The target is the response regulator rcp1 from Gammaproteobacteria. The site considered here combines helical surface, neighbouring loops and a little of a strand, and the binder is a nanobody (VHH).

Target sequence: MSKKLSVLIVEDDDVSAESITRSLRKVAPDIEIIHAEEGKTAIEILEKTHPDKVIKSPFLVLLDLNMPVMNGFEFLEYIRDSKNLQDTVIFILTTSNDDTDRSRAYANNVAGYMVKSEVGPQFAKLTTLLSAYRSAVELNS

Starting nanobody: QLQLVESGGGLVQAGGSMRLSCAASRNSDFSSMGWHRQAPGKQRELVAKIGYLSTFYADSVKGRFTISRDNTKNTVYLQMNSLKVEDTAVYYCAAIDSYSYDEYWGQGTQVTVSS

Folding the sequences together gives this model.
């Protein structure tokens, strides 16, 4: 079995979040996936202040940049300013193919930037990446 | 051995205010600290939690209770205003370690609200 890994999906679109979840579970049936519909909820989950949703270490975040209320950059910048969470592994998965967005994300030390239209059918490139990442990388626990 | 020590409980009249404090016995890094309560014959319920960037309040206390933390003292506070008889309970401090995610609990402090 591959190493334990939890994934926090930060995504306002429930259909996208469900599709990503189904695709990840096909390749990693034991993977724990938590969905946050907005950045504020994601912060509550990561800080363990959320009443119902719990994420276990080790984990990584899949972050959509285009969200209402607290957009993905606001979330990302809050996380990087946090003493406890500043080293959180974050992959961007977004509809934006804007060079400015990509540069801003990398300036905030994301692990990678994926455009939803470019990850293949059923998120095949994403699932391949995360499967390899889980098996090849020693995560802090 | 890390201990959480609550203080500030006691008897108060309805409509009054009370402030609870909870201090950790050693300097630790907590991702969250918070308060739970248990009224006689009821299950323990979450009252409020605070992280570095986030807070949570149960609906029953929103607008009346305020949680805050002083990270330099590893202390969490619960300011309770407009107290009601139904707020009568033992209040327990809890904290979650930032790195191990171990959960620590205090021994509890009684808050009694008289009419």
């Amino acid at each position: 079995m591959s190493k334990k890994l939890s994934v926090l999906i930060v995504e306002d679109d429930d259909v996208s979040a469900e599709s990503i979840t189904r695709s990840l579970r096909k390749v990693a049936p034991d993977i724990e996936i938590i969905h946050a519909e907005e950045g504020k909820t994601a912060i509550e989950i990561l800080e363990k202040t959320h009443p119902d949703k719990v994420i276990k270490s080790p984990f990584l975040v899949l972050l959509d940049l285009n969200m209402p209320v607290m957009n993905g950059f606001e979330f990302l910048e809050y996380i990087r300013d946090s003493k406890n969470l500043q080293d959180t592994v974050i992959f961007i998965l977004t509809t934006s193919n804007d060079d400015t967005d990509r540069s801003r994300a990398y300036a905030n030390n994301v692990a990678g930037y994926m455009v939803k239209s470019e990850v293949g059918p059923q998120f095949a490139k994403l699932t391949t990446l995360l499967s390899a990442y889980r098996s090849a990388v020693e995560l802090n626990s | 051995q890390l201990q959480l020590v609550e203080s500030g409980g006691g008897l108060v009249q309805a409509g009054g205010s009370m402030r609870l404090s909870c201090a950790a016995s050693r300097n630790s890094d907590f991702s969250s600290m918070g308060w739970h309560r248990q009224a006689p014959g009821k299950q323990r319920e979450l009252v409020a939690k605070i992280g570095y960037l986030s807070t949570f309040y149960a609906d029953s206390v929103k607008g009346r209770f305020t949680i805050s933390r002083d990270n330099t003292k590893n202390t969490v506070y619960l300011q309770m205003n407009s107290l009601k008889v139904e707020d009568t309970a033992v209040y327990y401090c809890a904290a979650i370690d930032s790195y191990s995610y171990d959960e620590y609990w205090g021994q509890g402090t009684q808050v009694t609200v008289s009419s």

Numbering is sequential along each chain and follows no antibody scheme. All structures and changes in binding come from computer prediction, with nothing measured in the laboratory.

At the start, the nanobody's CDR2 residues Y52, L53 and S54 hydrogen-bond through their backbone to target E47. Binder S32 in CDR1, with I96 and Y101 in CDR3, surrounds target K48, while binder L46 and F56 rest against target P51.

## Candidate 1: Positions 28, 53, 56 and 99

S28→T/L53→V/F56→R/Y99→R is predicted to bind worse than the starting design. Originally, L53 touches target I43, E47 and Y78, and F56 covers target P51; the other two positions have no stable partner. The candidate cannot be placed reliably on the target. A shorter side chain at 53 or a charge at 56 could weaken nonpolar packing, but the effects cannot be separated.

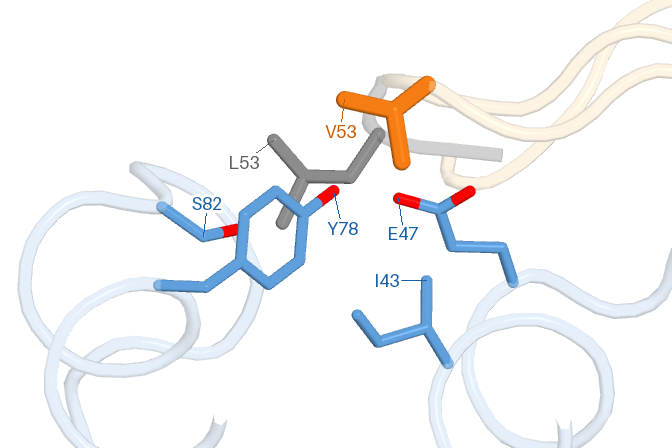
Binder L53→V near target I43, E47 and Y78, with the old side chain gray, the new one orange and target residues blue. Only one of the repeated predictions is pictured each time, with dashes for its possible hydrogen bonds; the description keeps to bonds found in a majority of the models.

## Candidate 2: Positions 53 and 101

With L53→I/Y101→W, predicted affinity increases greatly. Y101 meets target K48 and S57, whereas W101 also reaches target I55, K56 and F59. I53 keeps its backbone bond to target E47 and its packing against target I43 and Y78. Binder Y52 now packs against target E47 in its place, and Y99 meets target N84. The broad indole ring is the likeliest source of the gain, although neither edit is tested alone. Both are carried forward.

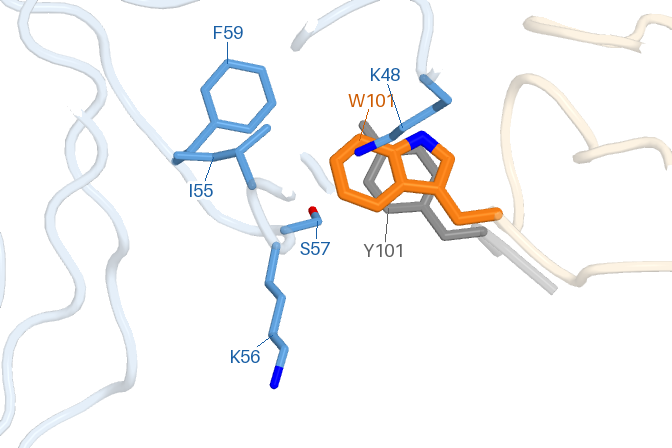
Binder Y101→W among target K48, I55, K56, S57 and F59.

## Candidate 3: Positions 31 and 101

S31→D/W101→Y is predicted to be damaging relative to the best design so far. D31 turns a glancing contact into a salt bridge with target K48, but Y101 retains only target K48 and K56. Binder K49 loses its bond to the backbone of target K48, and contacts around target N84 rearrange. The new charge pair apparently cannot offset these losses, and neither edit is kept.

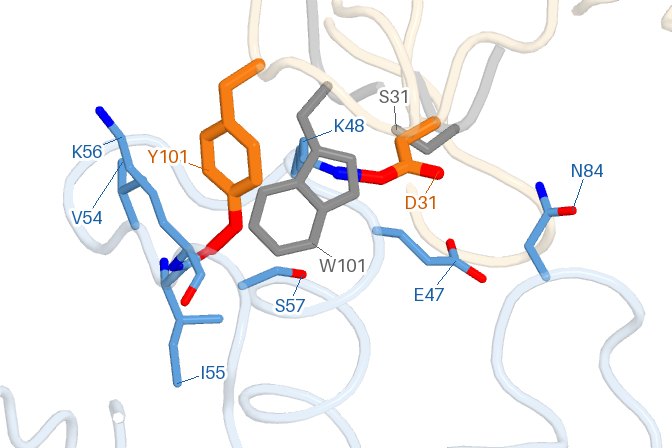
Binder W101→Y and S31→D with target E47, K48, I55, K56 and S57.

## Candidate 4: Positions 50 and 99

I50→L/Y99→H is predicted to bind far worse than candidate 2. Beforehand, I50 only grazes target T49 and Y99 lies against target N84; afterwards, no dependable binding arrangement emerges. Such modest contacts do not explain so large a loss.

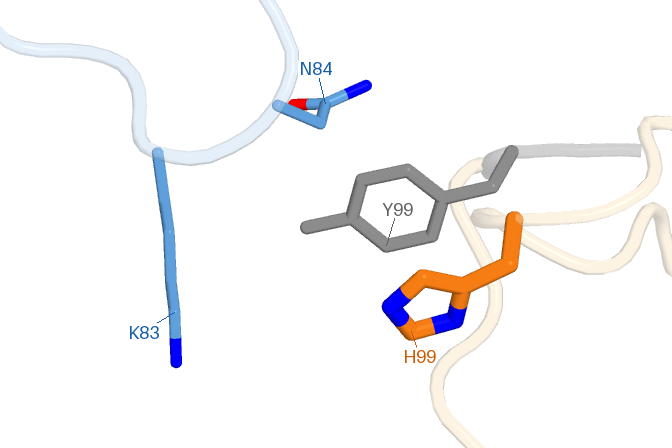
Binder Y99→H, overlaid on the earlier design's pose, beside target K83 and N84.

## Candidate 5: Positions 53, 54, 98 and 101

Predicted affinity decreases sharply with I53→L/S54→T/S98→G/W101→Y. In candidate 2, S54 hydrogen-bonds to target E47 and T49, and S98 touches target N84. The new complex is too uncertain for its contacts to be read. Undoing both earlier edits, including the widely packed tryptophan, may account for the loss, so little is learned about positions 54 and 98.

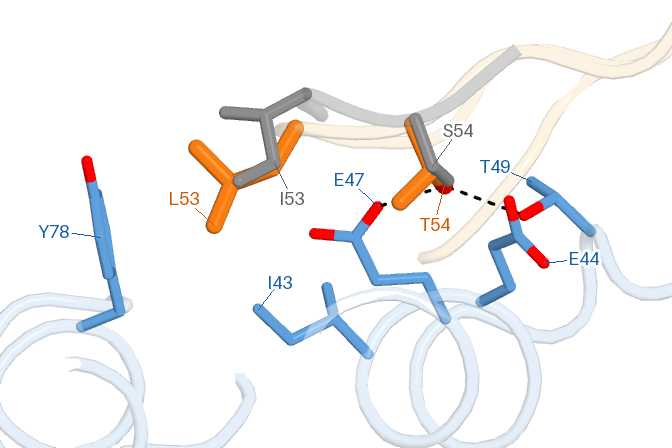
Binder S54→T and I53→L near target I43, E44, E47, T49 and Y78.

## Candidate 6: Positions 53 and 56

The pair I53→L/F56→R is predicted to be very harmful. Even with W101 present, the nanobody has no well-defined placement. Leucine shifts the branch point of the side chain facing target I43 and Y78, and arginine replaces the ring lying on target P51. Aromatic faces pair well with proline, so a flexible, charged chain is plausibly a poor substitute. Candidate 2 remains the best design so far.

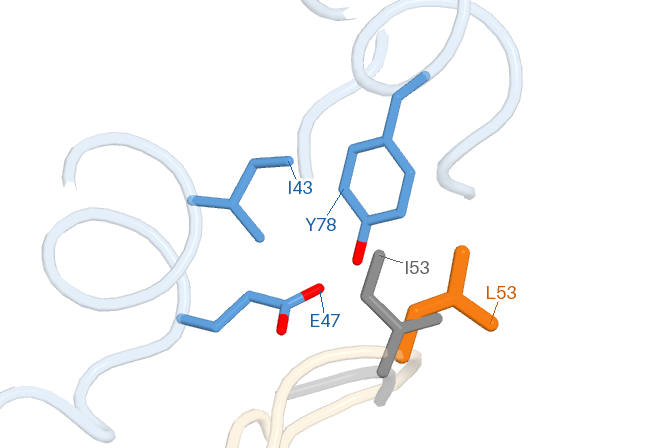
Binder I53→L beside target I43, E47 and Y78.

## Candidate 7: Positions 28 and 52

S28→T/Y52→H is predicted to be advantageous. Position 28 has no lasting target contact before or after. H52 preserves the backbone hydrogen bond to target E47 while giving up the tyrosine's packing against that residue. The contacts offer no clear reason for the gain, and both edits pass together into the best design so far.

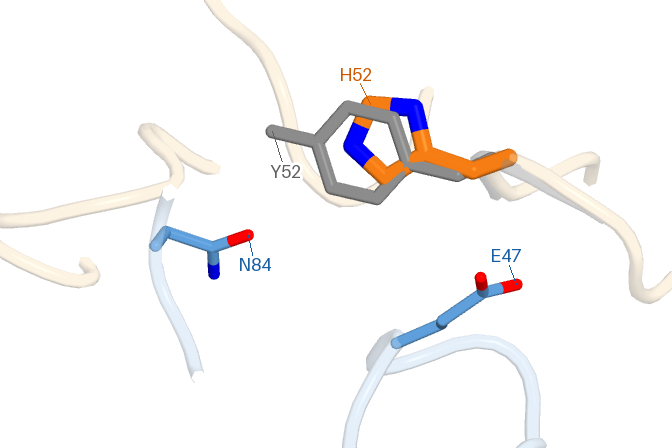
Binder Y52→H with target E47 and N84.

## Candidate 8: Positions 52 and 96

Against candidate 7, H52→S/I96→Q is predicted to bind much worse. No trustworthy complex results. Serine could in principle keep the backbone bond that H52 makes to target E47, though losing the ring may alter the loop. Glutamine puts a polar amide where I96 lies against target K48, and may be a poorer partner for the lysine's hydrocarbon stem.

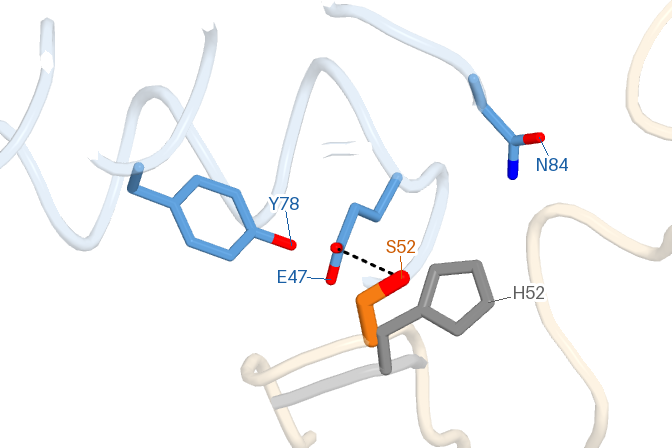
Binder H52→S near target E47, Y78 and N84.

## Candidate 9: Positions 32 and 53

S32→V/I53→R brings a large decrease in predicted affinity. S32 sits against target K48 and hydrogen-bonds to its backbone, a role for which valine lacks the hydroxyl. Arginine adds length and charge where I53 meets target I43 and Y78. Either mismatch could be responsible, but the candidate's position on the target is unresolved. Both edits are dropped.

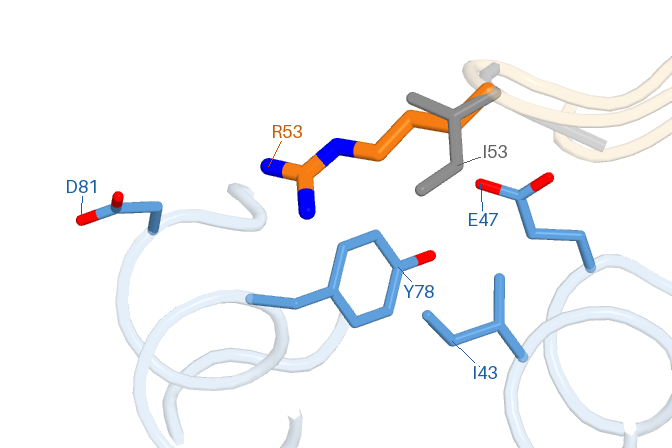
Binder I53→R, superimposed on the earlier design's pose, with target I43, E47, Y78 and D81.

## Candidate 10: Positions 52 and 56

H52→Y/F56→R is predicted to be strongly damaging compared with candidate 7. It yields no reliable model of the interface. Tyrosine at 52 supports the backbone bond to target E47 in earlier designs, so suspicion falls mainly on removing the ring from target P51. Each candidate carrying R56 has lacked a clear placement, though always in the company of other edits.

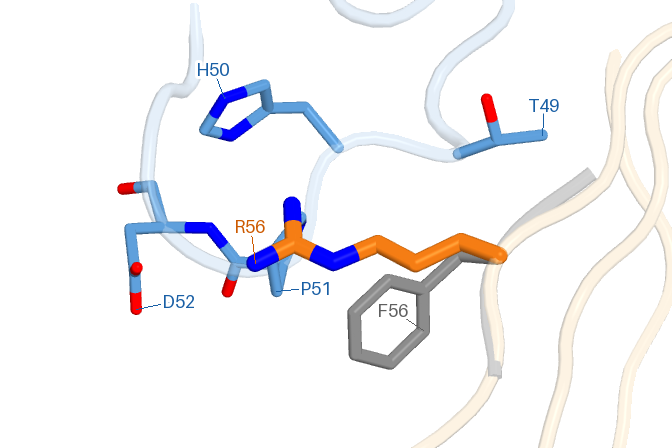
Binder F56→R, laid onto the earlier design's pose, beside target T49, H50, P51 and D52.

## Candidate 11: Positions 54, 56, 98 and 99

S54→T/F56→Y/S98→G/Y99→R is predicted to be helpful. T54 keeps the serine's hydrogen bonds to target E47 and T49 and extends its packing from target E44 to I43 and E47, as suits an added methyl group. Y56 keeps a ring on target P51.

G98 and R99 largely let go of target N84, which now hydrogen-bonds to binder D29, and binder S31 gains a bond to the backbone of target E47. Closer CDR2 packing and the added CDR1 bonds may both contribute. All four edits enter the best design so far.

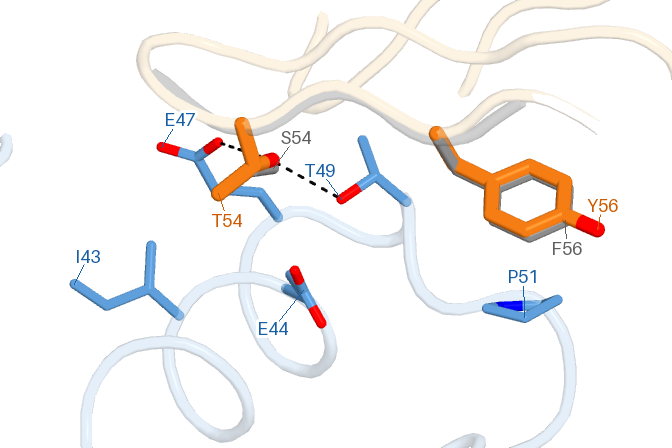
Binder S54→T and F56→Y with target I43, E44, E47, T49 and P51.

## Candidate 12: Positions 52, 53, 54 and 101

H52→Y/I53→L/T54→S/W101→Y is predicted to bind far worse than candidate 11. Neither L53 nor S54 reaches target I43. Y101 bonds to the backbone of target L46 but packs only against target K48. Y52 gains a bond to target N84, while those recently made by binder D29 and S31 disappear. Since the CDR2 bonds to target E47 survive, they seem insufficient without the surrounding contacts.

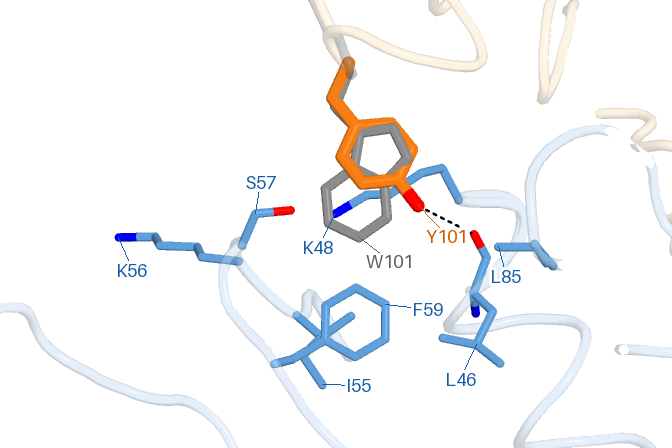
Binder W101→Y among target L46, K48, I55, K56, S57 and F59.

## Candidate 13: Positions 28, 52, 98 and 101

With T28→V/H52→Y/G98→S/W101→Y, predicted affinity decreases steeply. V28 and S98 make no persistent target contact. Y52 adds contacts with target E47 and N84, but Y101 gives up target I55, K56 and F59, and binder S31 loses its bond to target E47. The smaller ring at 101 is again a likely cause, and candidate 11 stands.

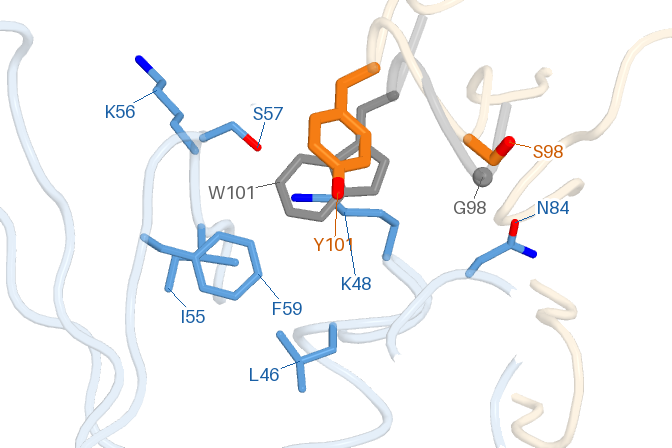
Binder W101→Y and G98→S near target K48, I55, K56, S57, F59 and N84.

## Candidate 14: Positions 54 and 98

T54→S/G98→I is predicted to be highly damaging. Serine holds the hydrogen bonds at 54 but loses the packing against target I43 and E47. I98 presses against target N84, which glycine only brushes, and the bond from binder D29 to that residue is lost. The missing methyl group, the extra bulk at 98 or both could explain the result. Neither edit is retained.

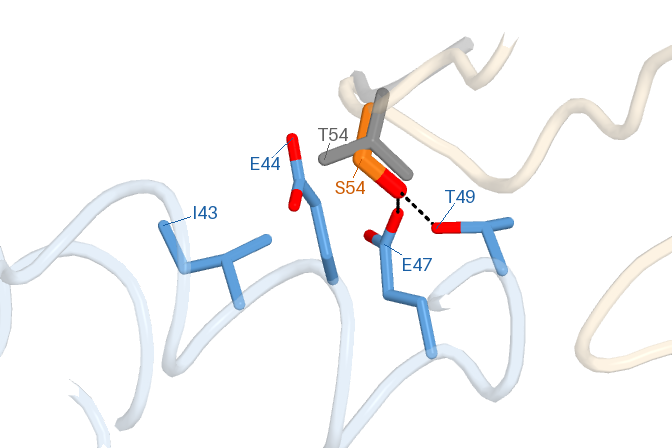
Binder T54→S beside target I43, E44, E47 and T49.

## Candidate 15: Positions 31, 54, 56 and 101

S31→D/T54→D/Y56→F/W101→D is predicted to bind much worse than candidate 11. No credible arrangement is found, so only the earlier contacts offer guidance. D54 would bring negative charge beside target E44 and E47, and D101 removes the ring spanning target K48, I55, K56, S57 and F59. D31 may also forfeit the serine's bond to the backbone of target E47. F56, which covers target P51 in earlier designs, is less suspect.

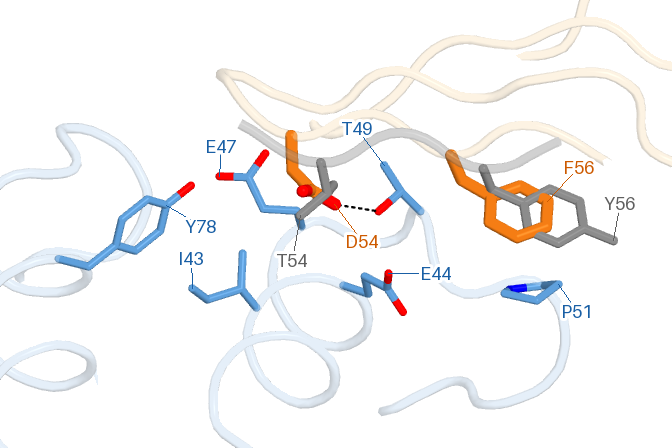
Binder T54→D and Y56→F with target I43, E44, E47, T49 and P51.

## What the target asks of a binder

The best design overall is candidate 11, predicted to bind far better than the start and with a confidently modelled interface. It carries S28→T/Y52→H/L53→I/S54→T/F56→Y/S98→G/Y99→R/Y101→W.

Final nanobody: QLQLVESGGGLVQAGGSMRLSCAASRNTDFSSMGWHRQAPGKQRELVAKIGHITTYYADSVKGRFTISRDNTKNTVYLQMNSLKVEDTAVYYCAAIDGRSWDEYWGQGTQVTVSS

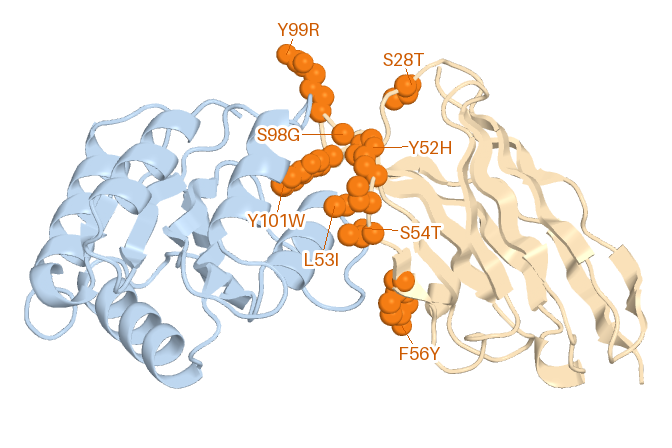
The whole final complex, with the target pale blue, the binder pale orange and side chains that differ from the start as orange spheres.

The predictions favor hydrogen bonds around target E47 and K48, enclosed by close packing. The backbone of binder positions 52 to 54 holds target E47. Isoleucine suits position 53, against target I43 and Y78, and threonine suits 54, where it offers both a hydroxyl and a methyl group. Around target K48, the favored binder has small hydroxyl side chains at 31 and 32, nonpolar I96, and tryptophan at 101 reaching across to target F59. An aromatic ring at 56, phenylalanine or tyrosine, covers target P51. Binder T28, H52, G98 and R99 accompany predicted gains, but their individual worth is unresolved.

The predictions disfavor designs with a smaller residue at 101, arginine at 53 or 56, or aspartate at 54 beside the target's glutamates, although each is seen only alongside other edits. They also suggest that an extra salt bridge or hydrogen bond is a poor trade when broad packing is lost with it.